# Editing an antibody Fv against 4-hydroxybenzoyl-CoA thioesterase

The Fv covered a patch of strands, adjoining loops and a short stretch of helix on 4-hydroxybenzoyl-CoA thioesterase from Actinomycetota. All structures and binding outcomes here were predicted by computation, and none came from an assay.

Target, possibly one domain of the enzyme: MSYVHTLRVRYGECDMQRVVFNANYFAYCDDAVDTWTRFALADELKKAGTTTDLHAVGFDFMLKTTQLTWHSPVKFGDTLDMKCEVSRWGNSSFDVAINGVVNGDSRFDAVITYVSVDPVTQRPAPIPTIVKEALSQ

Starting Fv: VH: QVHLQQSGAELMKPGASVKISCKATGYNIKKYDMEWVKQRPGHGLEWLGEIFPGPNEAHYNEKFKGKATFTTDTSSNTAYMQLSSLTSEDSAVYYCSRNDFHDGLAYWGQGTSVTVSS VL: DIVMTQATPSIPVTPGESVSISCRSNKSLVAFDGVTYLYWFLQRPGQSPRLLIFRASNRASGVPDRFSGSGSGTAFTLRISRVEAADVGIYFCLQSLDAVRTFGAGTKLELK

The two are predicted to dock like this:
Amino acid sequence: MSYVHTLRVRYGECDMQRVVFNANYFAYCDDAVDTWTRFALADELKKAGTTTDLHAVGFDFMLKTTQLTWHSPVKFGDTLDMKCEVSRWGNSSFDVAINGVVNGDSRFDAVITYVSVDPVTQRPAPIPTIVKEALSQ
Amino acid sequence: QVHLQQSGAELMKPGASVKISCKATGYNIKKYDMEWVKQRPGHGLEWLGEIFPGPNEAHYNEKFKGKATFTTDTSSNTAYMQLSSLTSEDSAVYYCSRNDFHDGLAYWGQGTSVTVSS
Amino acid sequence: DIVMTQATPSIPVTPGESVSISCRSNKSLVAFDGVTYLYWFLQRPGQSPRLLIFRASNRASGVPDRFSGSGSGTAFTLRISRVEAADVGIYFCLQSLDAVRTFGAGTKLELK
Repeated sequence: MSYVHTLRVRYGECDMQRVVFNANYFAYCDDAVDTWTRFALADELKKAGTTTDLHAVGFDFMLKTTQLTWHSPVKFGDTLDMKCEVSRWGNSSFDVAINGVVNGDSRFDAVITYVSVDPVTQRPAPIPTIVKEALSQ
Repeated sequence: QVHLQQSGAELMKPGASVKISCKATGYNIKKYDMEWVKQRPGHGLEWLGEIFPGPNEAHYNEKFKGKATFTTDTSSNTAYMQLSSLTSEDSAVYYCSRNDFHDGLAYWGQGTSVTVSS
Repeated sequence: DIVMTQATPSIPVTPGESVSISCRSNKSLVAFDGVTYLYWFLQRPGQSPRLLIFRASNRASGVPDRFSGSGSGTAFTLRISRVEAADVGIYFCLQSLDAVRTFGAGTKLELK
């Protein structure tokens, strides 16, 4: 299953040539994954009495590595669609592949490695099954 | 059906190196980590480590660091483990294994016997 | 590393008996998500290990209901009711809470 996160590019995200600063692609990817995880787990979060707190369903995660490949610039005023899917499952880590698209044209690809962690100790912990199920839908 | 097919038995001399293959069918190896397990008679099962496909990043049990090296070839859907500087302690059956959604090692290769003769 | 102990190396059984196999860890296997990351495997003679029980008490697909797992924290039991000849082999516990997976030494189930 894939998830599409859509945003419109704003002035504050761009350089003097009206293209998105390289650093802001990481923020876009982070926003996409944060939104996706909460969307995919919405029913489980609701059962736990929250809309946002992943700790309530036994999940926390940290970014380990991001790889980004730029194909062509995303620009001020573009509507950016980020297609997200899990590309790798491990016991305590997983990869999210993101393809950023504007008007059907692929503008970048990212692969982000996340580590599932115990929110108290911050050590790696197994990915909860409900998370794997939710992100595989 | 997920299936892991390992290469055949190896008879090796001390000091040599051996490379064991694990060909996956029924899924794309990029989608799941591959793990390796050693079994000697009387020593049970020992986890050697795992490899993250794609970035080709391996994480080893400290006990076997420098002894085992993991790689993958995603174009042939095959994982590899190389054992270097073989000694009689390396005589064992070696398994490749993959986890499932339940974090169990649900899929196992048939095992590869390595015998190091003196 | 988390140490897994199976104190009993061998259990002789008669078909039709019920048996229990014990496994202990030197620290709790319960994660923040409330799940216990303890697994049971059977290795029949000449075969690869087969997953029987995942997350302490859940039977893997195709495993008969006469196999059951129980326990939490640091003490775990695999119960086999109405043992059959096909149940002969070595039973291993495994923890997957830590980054390094560790197995118990195994308990061999053999016919009298």

Binder residues carry VH or VL, and unprefixed residues belong to the target. Numbering is sequential along each chain.

## VH K30→Y, VH H102→Q, VL R101→S

The first mutant replaced three residues that only grazed the target: VH K30 (CDR-H1) at S87 and R88, VH H102 (CDR-H3) at T129, and VL R101 (CDR-L3) at N91. It ranked far lower than the starting Fv, which remained the current lead. No reliable pose emerged, so contacts could not explain the drop.

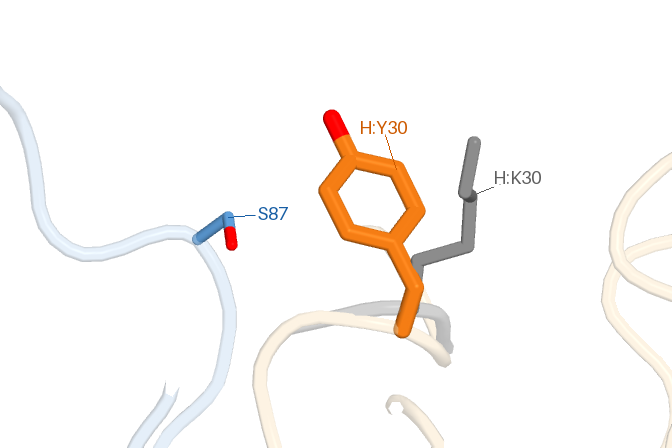
VH K30→Y near S87, overlaid on the earlier pose, with the old side chain gray, the new one orange and the target blue. Dashes in these pictures mark polar contacts in a single prediction; the text goes by what most predictions agree on, which may be fewer bonds.

## VH F52→N, VH P55→N, VL F32→S

In CDR-H2, VH F52 lay against R88, while VH P55 had no lasting contact. VL F32 in CDR-L1 rested on H55, G58, P119 and V120.

Predicted affinity was higher, and this mutant became the current lead. VH N52 still met R88, and VH N55 stayed free. VL S32 kept P119 and hydrogen-bonded to D118, while VL R55 gained packing against T129. A small hydroxyl group may have suited that acidic neighbor better than a ring, though no edit was tested alone.

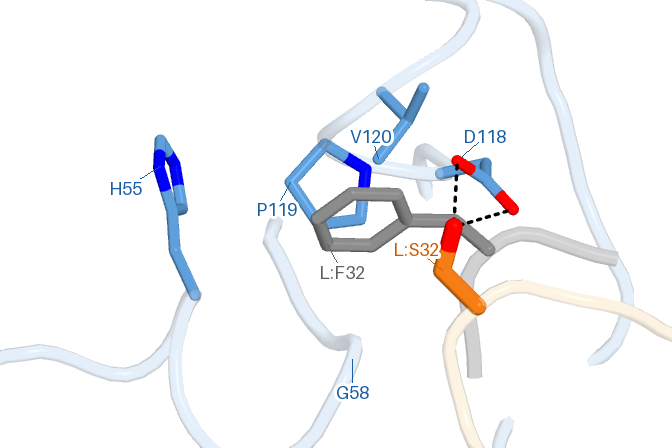
VL F32→S with H55, G58, D118, P119 and V120.

## VH K30→T, VH D103→I, VL L97→Y

VH D103 in CDR-H3 formed a salt bridge with K132. VH K30 brushed S87 and R88, and VL L97 in CDR-L3 just reached P126. The mutant underperformed badly in silico and was dropped. It could not be placed with confidence, so the cost of removing a charged partner for K132 is only a possible explanation.

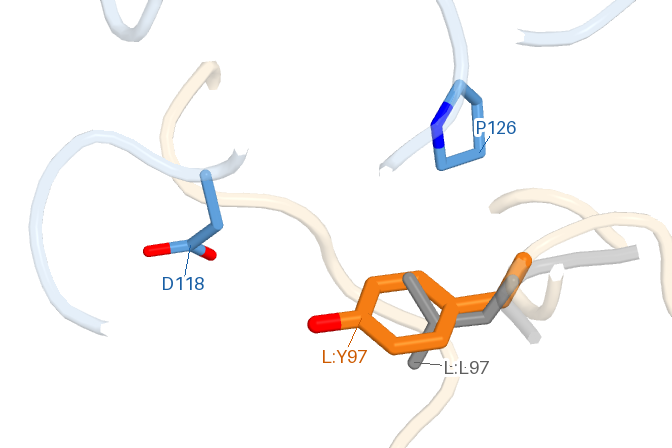
VL L97→Y with D118 and P126.

## VH N99→F, VL L97→Y, VL A99→D

VH N99 in CDR-H3 skimmed G90 and N91. In CDR-L3, VL L97 lightly touched P126 and VL A99 had no stable partner.

Together the edits were expected to enhance affinity, and all were kept. VH F99 packed against G90 and N91, VL D99 reached P124, and VL Y97 still only grazed P126. The Fv shifted, giving up CDR-H1 packing and backbone hydrogen bonds at W89. New hydrogen bonds joined VH N52 to D95, VH N55 to T113 and VH E57 to T65. Glycine lets a ring approach the backbone closely, which may have helped, but so may the new pose.

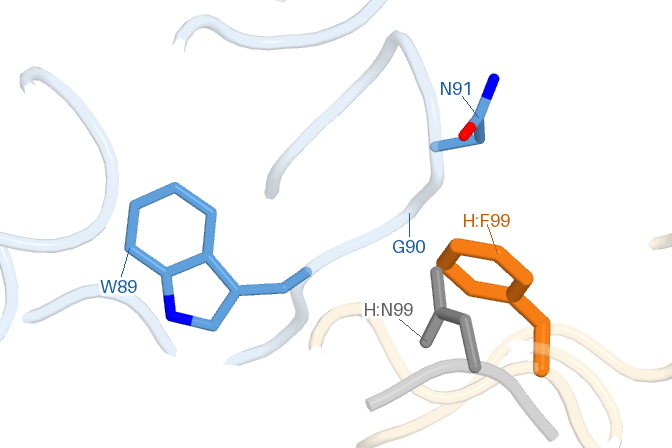
VH N99→F with W89, G90 and N91.

## VH H102→E, VL R101→F

VH H102 now lacked a persistent contact, and VL R101 only brushed N91. This pair of edits ranked higher and joined the current lead. VH E102 formed a salt bridge with K132, and VL F101 settled against N91, although VL S96 lost a hydrogen bond there. Either charge pairing at the helix or closer packing at the loop could account for the gain.

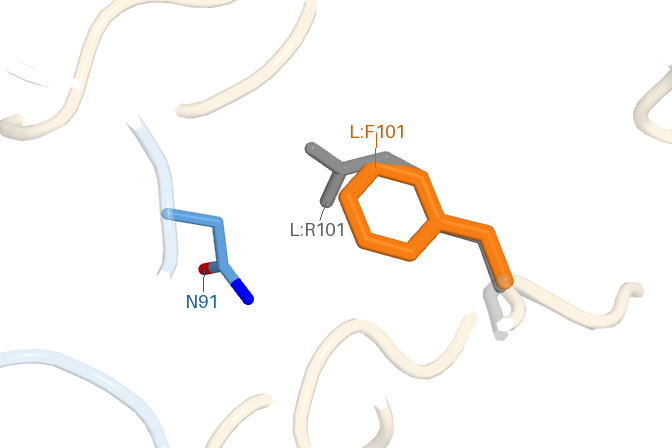
VL R101→F beside N91.

## VL D33→F, VL F101→L

VL D33 in CDR-L1 sat against P128 and hydrogen-bonded to the T129 backbone, while VL F101 covered N91. Predicted affinity was much lower, and neither edit was kept.

VL F33 retained P128, but its side chain could not hydrogen-bond, and VL L101 hardly reached N91. VL S32 lost a hydrogen bond it had by then formed with the G58 backbone. These losses probably outweighed a new salt bridge between VH E57 and K64.

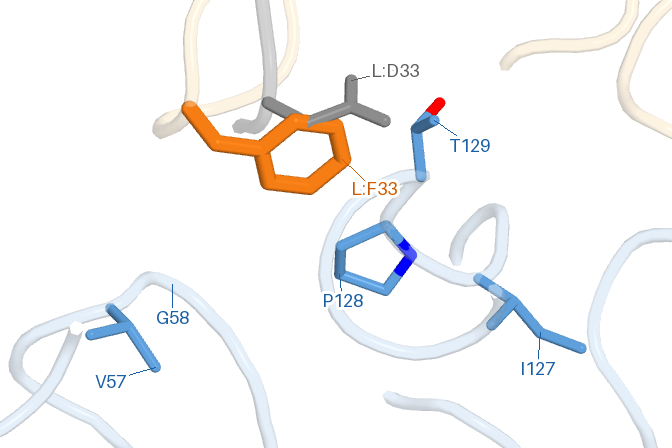
VL D33→F with V57, G58, I127, P128 and T129.

## VH E57→F, VH E102→H, VL Y37→L

VH E57 in CDR-H2 touched K64 and hydrogen-bonded to T65, VH E102 paired with K132, and VL Y37 in CDR-L1 leaned on P126. The mutant ranked about level with the current lead, which stayed.

VH F57 packed against T65, VL L37 kept P126, and VH H102 made no steady contact. The two lost polar interactions were apparently dispensable here, unless the new packing compensated.

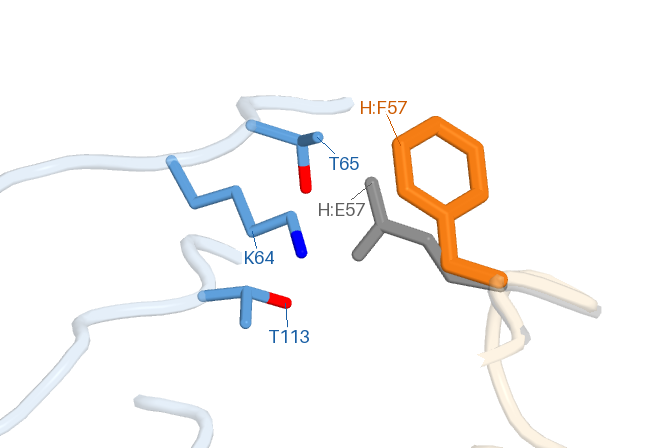
VH E57→F with K64, T65 and T113.

## VH N55→M, VL D98→S

VH N55 hydrogen-bonded to T113, and VL D98 in CDR-L3 made glancing contact with N91. The edits were predicted to boost binding and were carried forward.

VH M55 lay across T65, Q67 and V111, suggesting that a flexible nonpolar chain suited these strands. VL S98 remained marginal, but VL S96 regained its hydrogen bond to N91, so either site may have contributed.

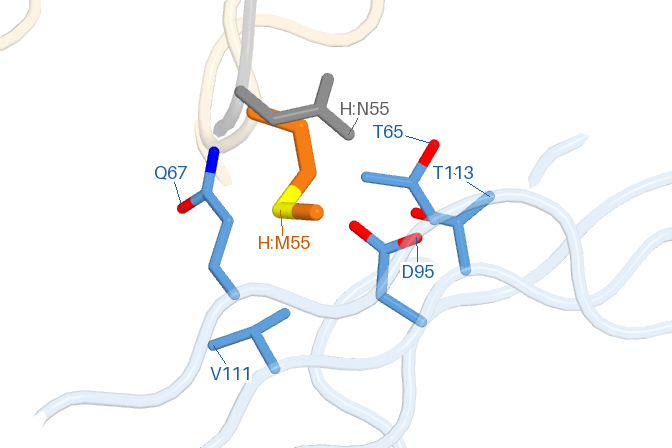
VH N55→M with T65, Q67, D95, V111 and T113.

## VH D33→G, VL D33→E, VL Y37→V

VH D33 in CDR-H1 held R88 through packing and a salt bridge. VL D33 engaged P128 and the T129 backbone, and VL Y37 met P126. This combination was expected to reduce affinity sharply and was discarded.

VH G33 scarcely touched R88 and W89, the pose moved, and VH E102 lost its bridge to K132. VL E33 kept its predecessor's contacts and added to them at T129, while VL V37 still met P126. Losing the partner for R88 was therefore the likeliest cause.

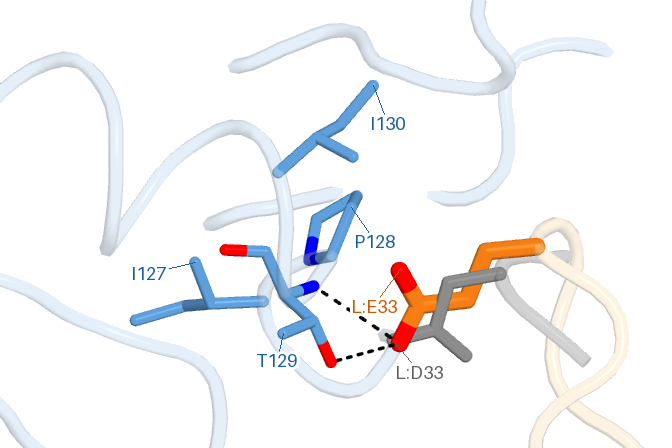
VL D33→E with I127, P128, T129 and I130.

## VL S32→A, VL D33→N

These CDR-L1 neighbors both hydrogen-bonded to target backbone, VL S32 at G58 and VL D33 at T129. The mutant ranked lower, leaving the current lead in place.

VL A32 lost G58. VL N33 hydrogen-bonded to T129 but gave up the backbone bond and the packing on P128, and VL D99 came away from P124. The hydroxyl and carboxylate may have anchored this loop, though their effects were not separated.

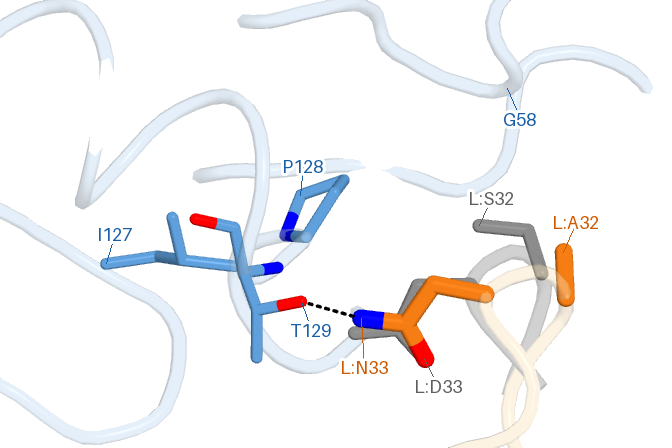
VL D33→N and VL S32→A with G58, I127, P128 and T129.

## VH F101→N, VL D99→I

The ring of VH F101 in CDR-H3 nestled against I127, T129 and K132, and VL D99 contacted P124. The edits were predicted to diminish binding greatly and were not retained.

VH N101 traded that packing for a hydrogen bond to the I127 backbone, while VL I99 kept P124. VH D100 replaced VH E102 as the partner of K132, and VH K31 regained its backbone bond with W89. VH E57 lost packing at T65, and VL S96 a bond to N91. Removing the ring plausibly mattered most.

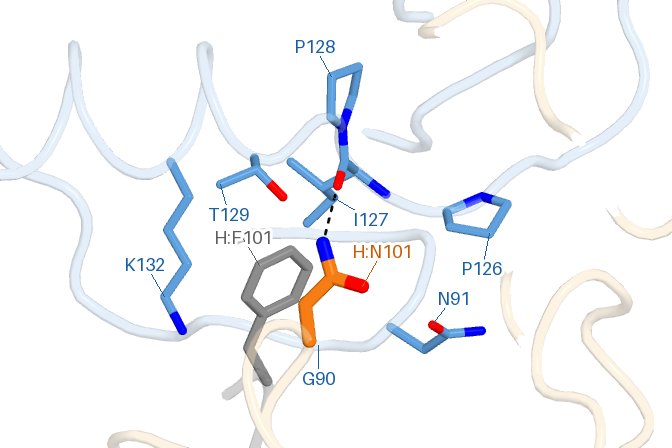
VH F101→N with G90, N91, P126 through T129, and K132.

## VH K31→R, VH D33→N, VH N52→Y

VH K31 in CDR-H1 skimmed S87 through W89, VH D33 formed its salt bridge with R88, and VH N52 hydrogen-bonded to R88 and D95. Predicted affinity was essentially unchanged, so the current lead stood.

VH R31 remained peripheral, and VH N33 hydrogen-bonded to R88. VH Y52 packed against R88, S93 and T113 and bonded to S93. VH E57 exchanged packing at T65 for packing and a salt bridge at K64, while VL S32 lost packing at G58. A neutral polar partner for R88 seemed sufficient in this setting.

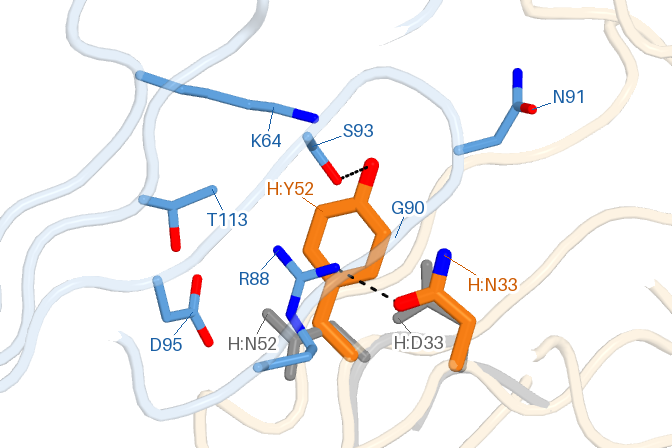
VH N52→Y and VH D33→N with K64, R88, S93, D95 and T113.

## VH F101→Y, VL V35→P, VL F101→Y

VH F101 rested on I127, T129 and K132, and VL F101 on N91. VL V35 in CDR-L1 just reached T129. The mutant performed about equally in silico and was not adopted.

VH Y101 packed against I127 and K132 and hydrogen-bonded to the I127 and T129 backbone. VL Y101 kept N91, and VL P35 pressed against T129. These gains may have been offset as VL S32 released G58 and VL S96 lost a bond to N91.

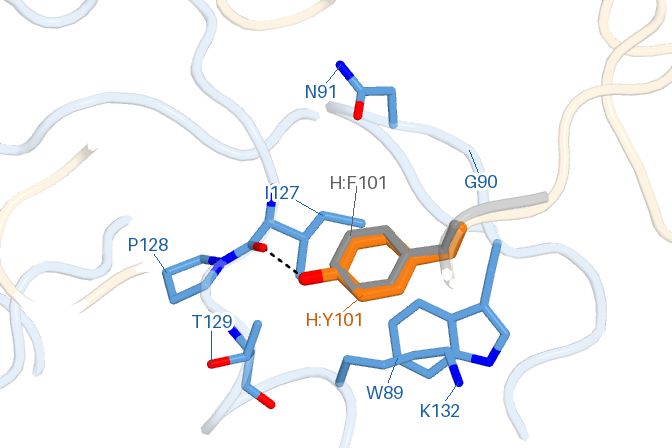
VH F101→Y with W89 through N91, I127 through T129, and K132.

## VH D33→G, VH M55→P, VH E102→S

VH D33 and VH E102 formed salt bridges with R88 and K132 respectively, and VH M55 covered T65, Q67 and V111. The mutant ranked far lower and was set aside. With no dependable pose the cause was uncertain, although removing both acids and the methionine could have weakened separate parts of the interface at once.

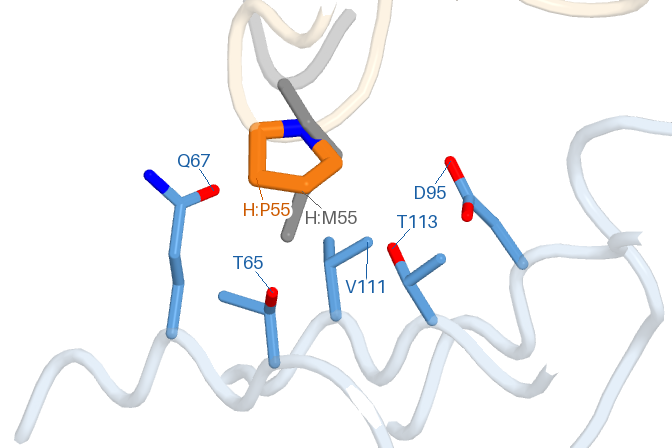
VH M55→P with T65, Q67, D95, V111 and T113.

## The resulting Fv and what the target favors

The best design was the current lead established by VH N55→M and VL D98→S, and it ranked far higher than the start. It also carried VH N52, VH F99, VH E102, VL S32, VL Y97, VL D99 and VL F101. Its interface was predicted with confidence.

Final Fv: VH: QVHLQQSGAELMKPGASVKISCKATGYNIKKYDMEWVKQRPGHGLEWLGEINPGMNEAHYNEKFKGKATFTTDTSSNTAYMQLSSLTSEDSAVYYCSRFDFEDGLAYWGQGTSVTVSS VL: DIVMTQATPSIPVTPGESVSISCRSNKSLVASDGVTYLYWFLQRPGQSPRLLIFRASNRASGVPDRFSGSGSGTAFTLRISRVEAADVGIYFCLQSYSDVFTFGAGTKLELK

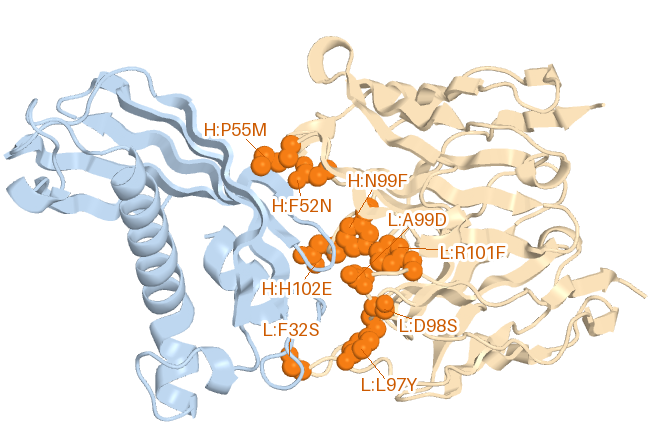
The final complex, with the target pale blue, the binder pale orange and side chains that differ from the start as orange spheres.

On the strands, the predictions favored a polar partner for R88 at VH 33, either aspartate or, with accompanying edits, asparagine. Nearby, VH N52 hydrogen-bonded to R88 and D95, and nonpolar VH M55 covered T65, Q67 and V111.

On the loops and helix, they favored aromatic rings at VH 99 and VL 101 around N91, and at VH 101 against I127 and K132. Serine at VL 32 and aspartate at VL 33 supplied hydrogen bonds to the G58 and T129 backbone. VL Y37 and VL Y97 covered P126, with VL D99 at P124. VH 57, VH 102 and VL 37 tolerated a joint change, so the VH E102 salt bridge did not appear essential.

The predictions disfavored mutants that put glycine at VH 33, removed the ring at VH 101 or VL 101, or broke both CDR-L1 bonds to the target backbone. Every mutant combined edits, so these preferences at single positions remain inferences.